Biochemist: The target is an HMA domain-containing protein from Heyndrickxia: MENMTVYAKNATDPSQIQLIEHELKKMDGIERVLSDTNDGEIKIEFNPGQLTQREIITKMEELNVHLILEE

The starting nanobody, numbered sequentially, is: DVQLVESGGGLVQPGGSLRLSCAASESISDIYAMAWYRQGPGEQRELVAVIISGDGTYYADSVKGRFTISRDNAKNMVYLLMSNLRPEDTAVYYCNRAFAEPWGQGTQVTVSS

A model of the two together, with the target as the first chain:
Amino acid sequence: MENMTVYAKNATDPSQIQLIEHELKKMDGIERVLSDTNDGEIKIEFNPGQLTQREIITKMEELNVHLILEE
Amino acid sequence: DVQLVESGGGLVQPGGSLRLSCAASESISDIYAMAWYRQGPGEQRELVAVIISGDGTYYADSVKGRFTISRDNAKNMVYLLMSNLRPEDTAVYYCNRAFAEPWGQGTQVTVSS
């Protein structure tokens, strides 16, 4: 299991954050998604044998969601 | 740039129905997600419904079961069918790509008790 922390630059409304969580949780290989609607921080736990960071970022970009990866 | 023109708003009694239309200036077939938003008097703009390419739809809890979003890619149209309208549904309704700016003029929906 790997973790990544991202910020959703353009999602400030609780319904928008819920949509992002919903779409992330549909991806095979996502174990947990925890979000903070106050600052747009999203913590994602995923299986690297099924899903890569790039695939997660690319999926969100299809929704026009611009993620900023925290290192 | 895709221009989006909302229409179909109006004055309606509680319990009534309206169908909103969103006409795009360009093809929307390549756009992954189209959405309806609304902003009521003195309120922040909120996401109402999303239609995702393929088959996915999402609705805000406040409208689930009452509103239906659809799209017609051949006509470059997105629709919002609103049923069982309530006074709290009174707002300017906007159509756009999900998570995108800028916003158009919107269409006013007024549900008068």

Structural biologist: The structures are computed, so every effect on binding is a prediction rather than a measurement.

Biochemist: Tell me whether Y58W+F99W affects binding.

Structural biologist: It seems to: predicted binding weakens, so the starting design remains the current lead. Its Y58, in CDR2, hydrogen-bonds to target Q18, while F99, in CDR3, nestles among target A11, Q16, L19, I20 and V65. The mutant cannot be placed reliably; either tryptophan may be too bulky.

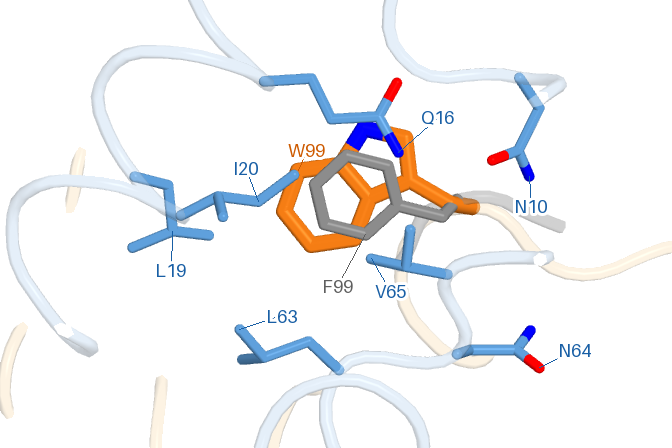
F99W near target Q16, I20 and V65, with the old side chain gray, the new orange and target residues blue. These views use one predicted model apiece and draw its polar contacts as dashes; the description keeps to bonds found in a majority of the models.

Biochemist: Would swapping the current lead for Y58D+A100R improve our hit?

Structural biologist: No, a predicted setback, with no dependable pose. Aspartate gives up Y58's ring against target L19, and arginine puts a long, charged chain where CDR3's A100 only grazes target N64. Either could be responsible.

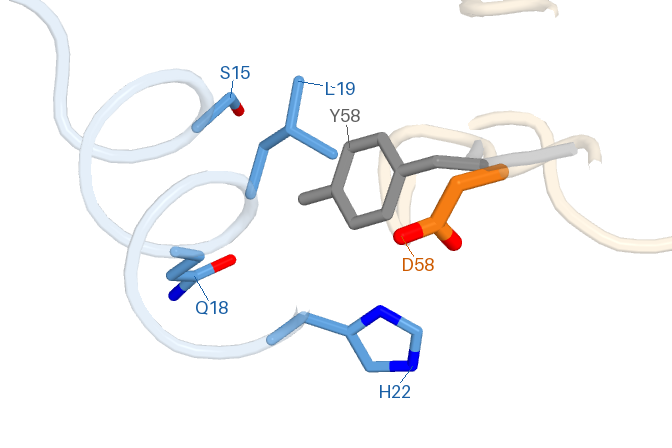
Y58D, overlaid on the earlier pose, near target Q18 and L19.

Biochemist: Is Y32R+F99V a favourable change?

Structural biologist: Yes, favourable in the model, and it becomes the current lead. In CDR1, R32 trades tyrosine's hydrogen bond to target K59 for a salt bridge with target E62. The smaller V99 keeps most of phenylalanine's neighbours and adds a backbone hydrogen bond to target L63. The pose shifts, letting framework R45 pair with target D13. Neither edit can take sole credit.

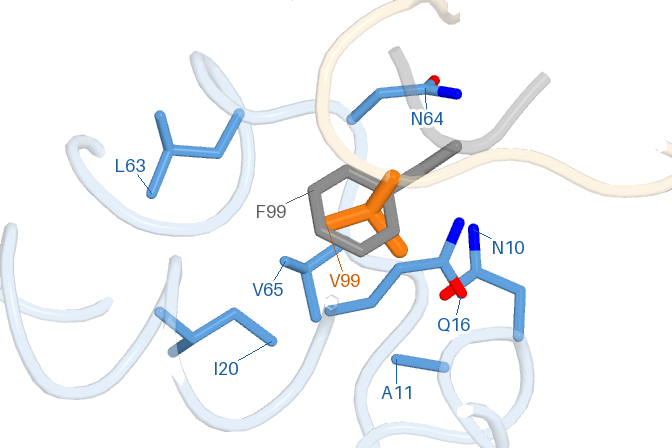
F99V among target A11, I20, L63 and V65.

Biochemist: Tell me whether D55V affects binding.

Structural biologist: It seems to: predicted binding weakens sharply, and no convincing complex forms. D55, in CDR2, has no consistent target partner, so the contacts don't explain this.

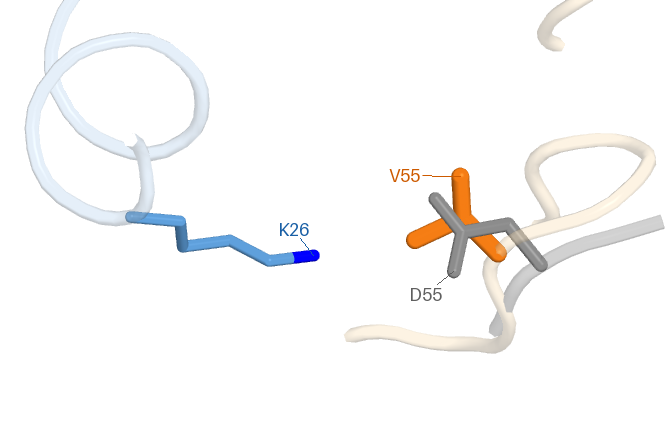
D55V, overlaid on the earlier pose, near target K26.

Biochemist: Would I52L+V99T improve on the current lead?

Structural biologist: No, a large predicted setback, with an uncertain pose. Leucine reshapes the CDR2 side chain lying against target E23. Threonine is valine-shaped but brings a hydroxyl beside target I20 and V65, which that greasy site may dislike.

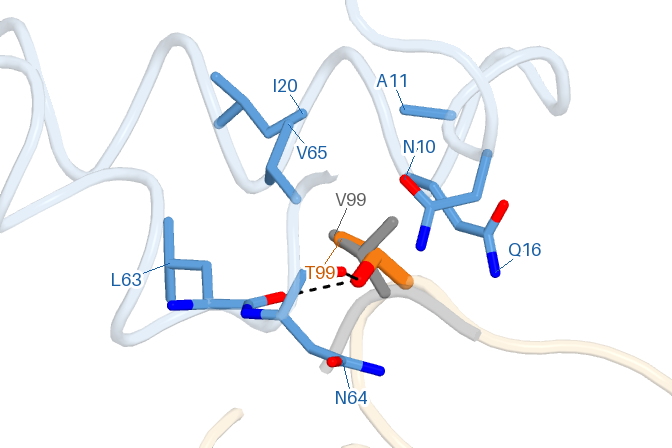
V99T near target A11, I20 and V65.

Biochemist: Could you say whether Y58K+R97K is favourable?

Structural biologist: Neutral, as modelled, so the current lead stays. K58 leaves target H22 for a salt bridge with E23, but sits near the target's positive K26. K97, in CDR3, settles against target N64, while binder L47 and V50 lose target L19. Gains and losses plausibly cancel.

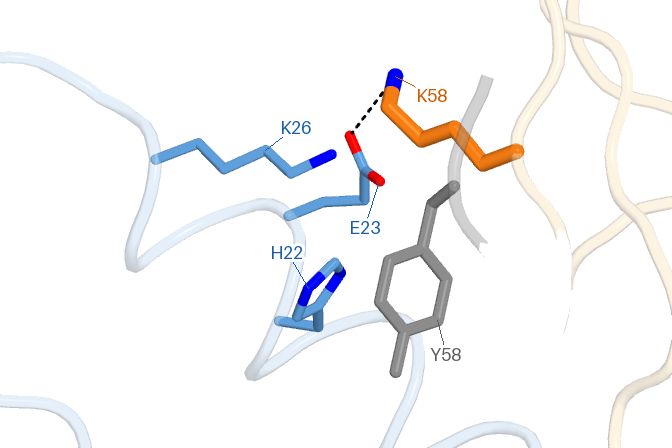
Y58K beside target H22, E23 and K26.

Biochemist: Does Y58T+A98Y affect binding?

Structural biologist: It seems to: predicted binding drops steeply, and the placement is unreliable. Threonine removes the ring touching target H22. CDR3's A98 fits against target L19 and L63, perhaps leaving no room for tyrosine.

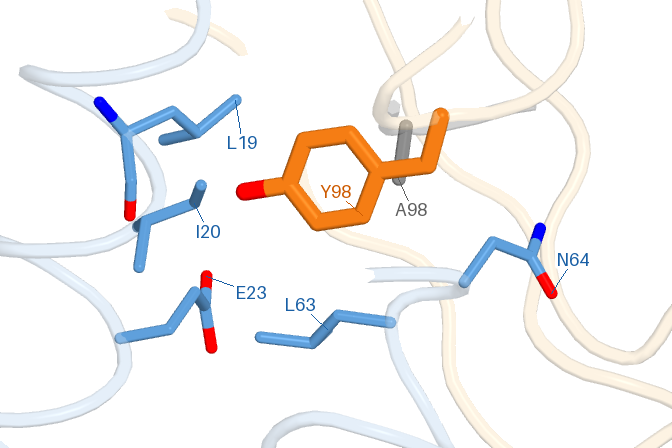
A98Y near target L19, L63 and N64.

Biochemist: Would switching to V50P+Y58S improve our hit?

Structural biologist: Yes, a predicted improvement, and both edits enter the current lead. P50, in CDR2, keeps valine's contact with target L19 and adds H22, to which S58 now hydrogen-bonds. Framework L47 gains a backbone hydrogen bond to target Q18, and R45 reaches target S15. Smaller side chains may let this face sit closer to the helix.

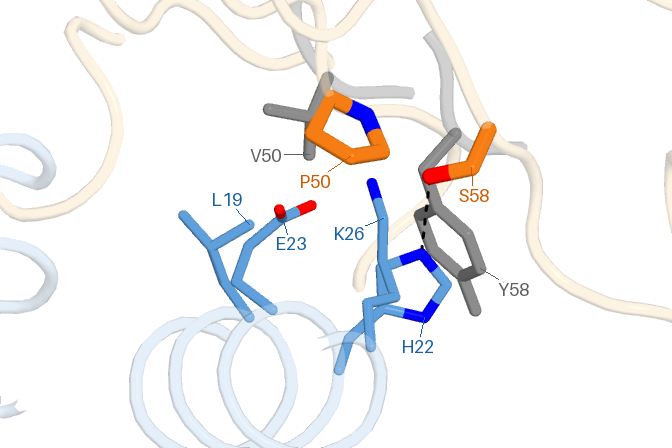
V50P+Y58S beside target L19 and H22.

Biochemist: Is I52M+S58Y favourable?

Structural biologist: No, it is predicted to be unfavourable. M52 touches target E23 and L63, as isoleucine does. Y58 loses serine's hydrogen bond to target H22, and the framework contacts just gained disappear, which points tentatively to the tyrosine.

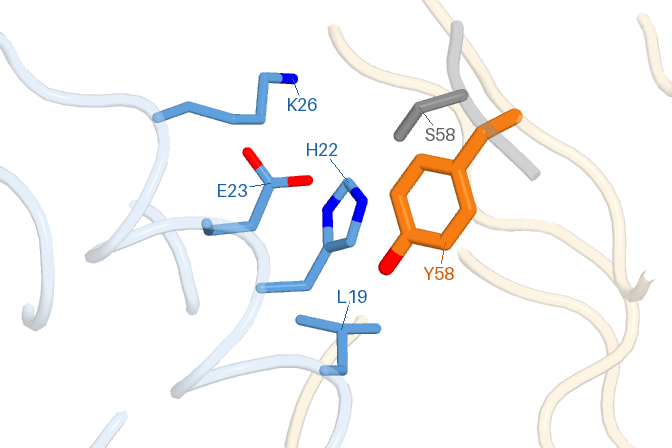
S58Y near target H22 and E23.

Biochemist: Tell me whether S58A+V99S affects binding.

Structural biologist: It seems to: computed binding is much weaker, with no trustworthy pose. Alanine cannot hydrogen-bond to target H22 as S58 does, and serine at 99 offers little nonpolar surface to target I20 and V65. Both losses may matter.

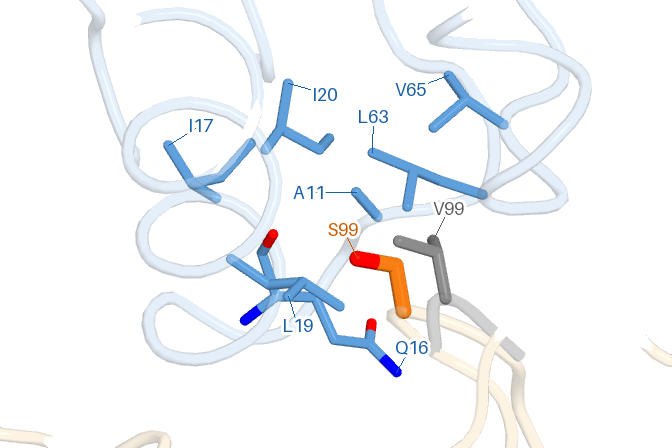
V99S, overlaid on the earlier pose, near target I20 and V65.

Biochemist: Would S58N improve on the current lead?

Structural biologist: No, a predicted setback. Asparagine hydrogen-bonds to target E23 instead of H22, and binder L47 and R45 again lose target Q18 and S15. This lone edit suggests that polarity is not enough, and serine's small size matters too.

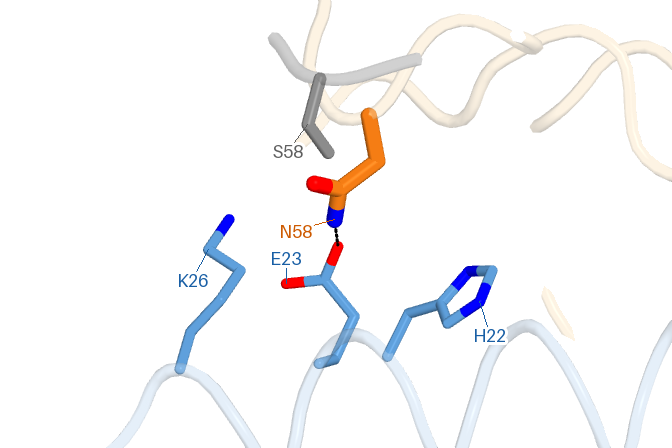
S58N beside target H22 and E23.

Biochemist: Could you say whether R97G+A98W is favourable?

Structural biologist: No, strongly unfavourable in the prediction, which finds no settled pose. R97 only skims target N64, but glycine may loosen CDR3. Tryptophan, like tyrosine earlier, could crowd the spot where A98 meets target L63.

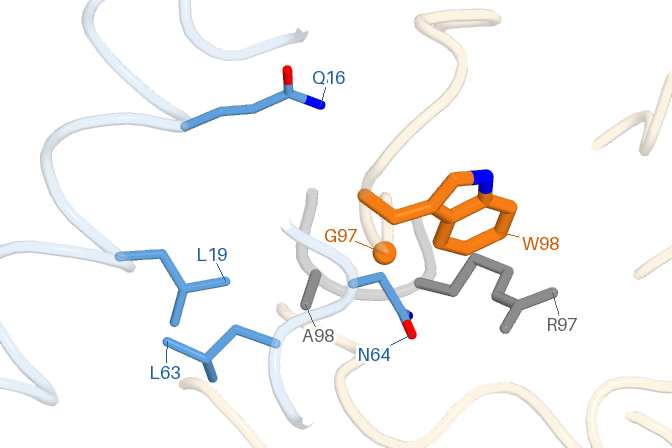
R97G+A98W near target L19, L63 and N64.

Biochemist: Does P50V+D55V affect binding?

Structural biologist: It seems to: predicted binding improves, making this the current lead. The restored V50 touches target L19 and E23. V55 sheds aspartate's salt bridge with target K59, but also its likely repulsion from target E23, and binder S58 reaches target K26. This mutant differs from the earlier D55V mutant only in having serine rather than tyrosine at 58, so V55 apparently depends on its context.

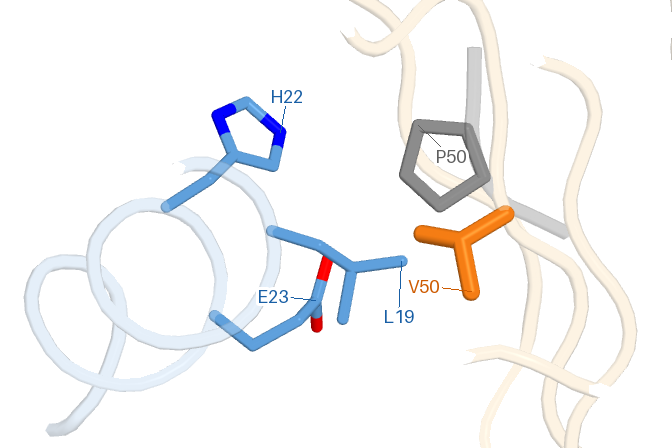
P50V beside target L19, H22 and E23.

Biochemist: Would moving to A33Y improve our hit?

Structural biologist: No, a major predicted setback. A33, in CDR1, rests against target L63. With tyrosine the complex cannot be modelled confidently, probably because the ring does not fit.

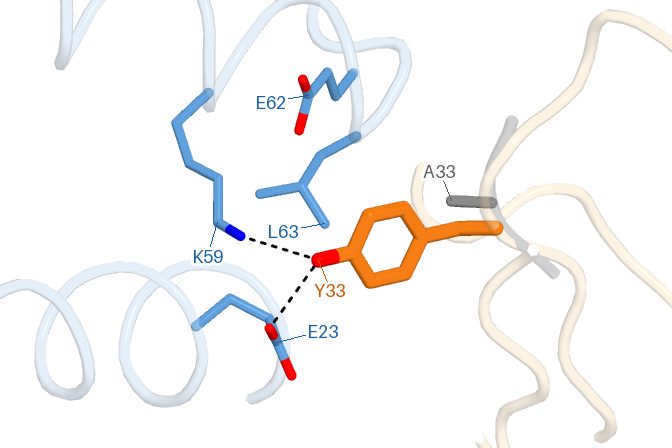
A33Y near target K59, E62 and L63.

Biochemist: Is R97S+V99I favourable?

Structural biologist: No, markedly unfavourable as modelled. S97 just brushes target Q16. Of valine's partners, I99 keeps only target V65, losing the backbone hydrogen bonds to N10, L63 and N64. New contacts, including binder W103 with target D13, evidently don't compensate. Either isoleucine's extra carbon or the missing arginine could unseat the loop.

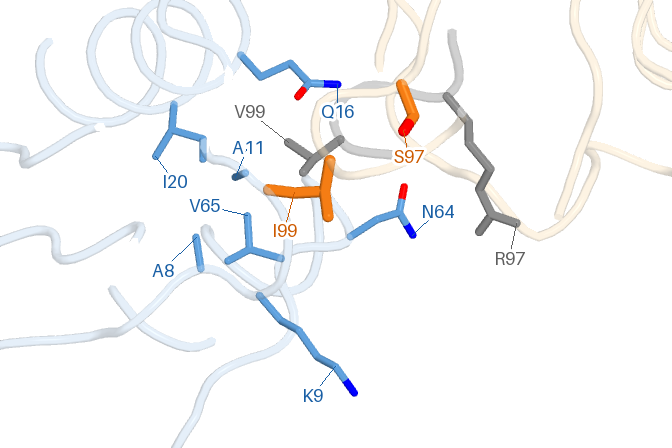
R97S+V99I near target Q16, I20 and V65.

Biochemist: Tell me whether A35V affects binding.

Structural biologist: It seems to: predicted binding improves, and the edit is kept. A35, in CDR1, hardly reaches target L19, whereas valine presses against it, probably filling a nonpolar gap. Binder S58 also gains a hydrogen bond to target K26, although Y37 loses target L19 and I52 loses target L63.

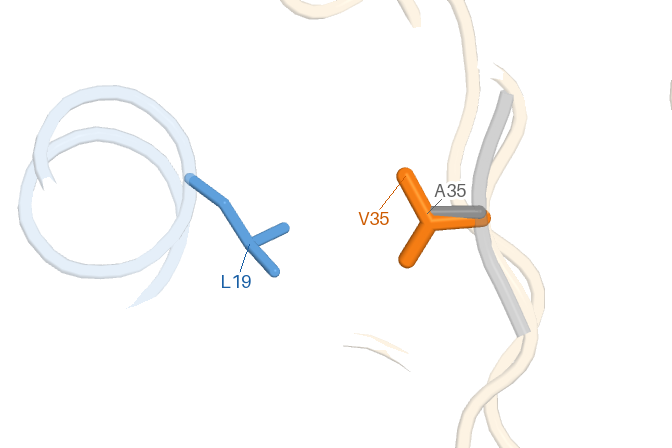
A35V beside target L19.

Biochemist: Which design is best overall?

Structural biologist: That last mutant, carrying Y32R+A35V+D55V+Y58S+F99V. It has a confidently modelled interface and is predicted to bind far better than the start: DVQLVESGGGLVQPGGSLRLSCAASESISDIRAMVWYRQGPGEQRELVAVIISGVGTSYADSVKGRFTISRDNAKNMVYLLMSNLRPEDTAVYYCNRAVAEPWGQGTQVTVSS

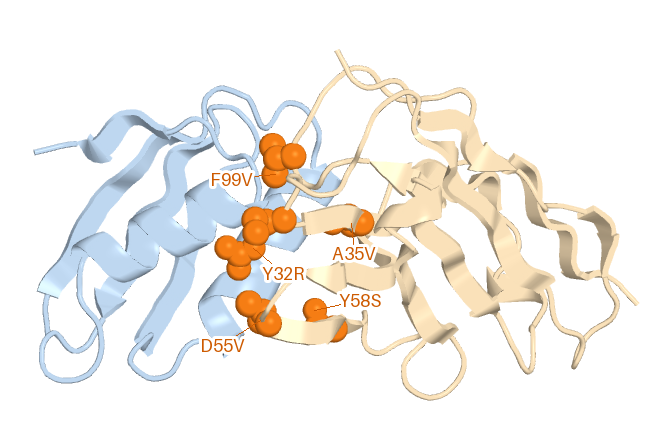
The final complex, target pale blue and binder pale orange, with side chains that differ from the start as orange spheres.

Biochemist: What does this target want from a binder?

Structural biologist: The predictions favour compact nonpolar side chains at the centre. Binder V99 sits among target A11, I20 and V65, with its backbone bonded to N10, L63 and N64. Binder V35, L47 and V50 cover target L19, and alanines at 33 and 98 meet target L63. Around them, the models favour arginines at 32 and 45 for target E62 and D13, and a small, polar serine at 58 for target E23 and K26.

Avoid an aromatic ring at 33 and asparagine at 58, and be wary of V55 alongside Y58. Bulk at 98, and polar residues, isoleucine or tryptophan at 99, also look risky, though that evidence comes only from paired edits.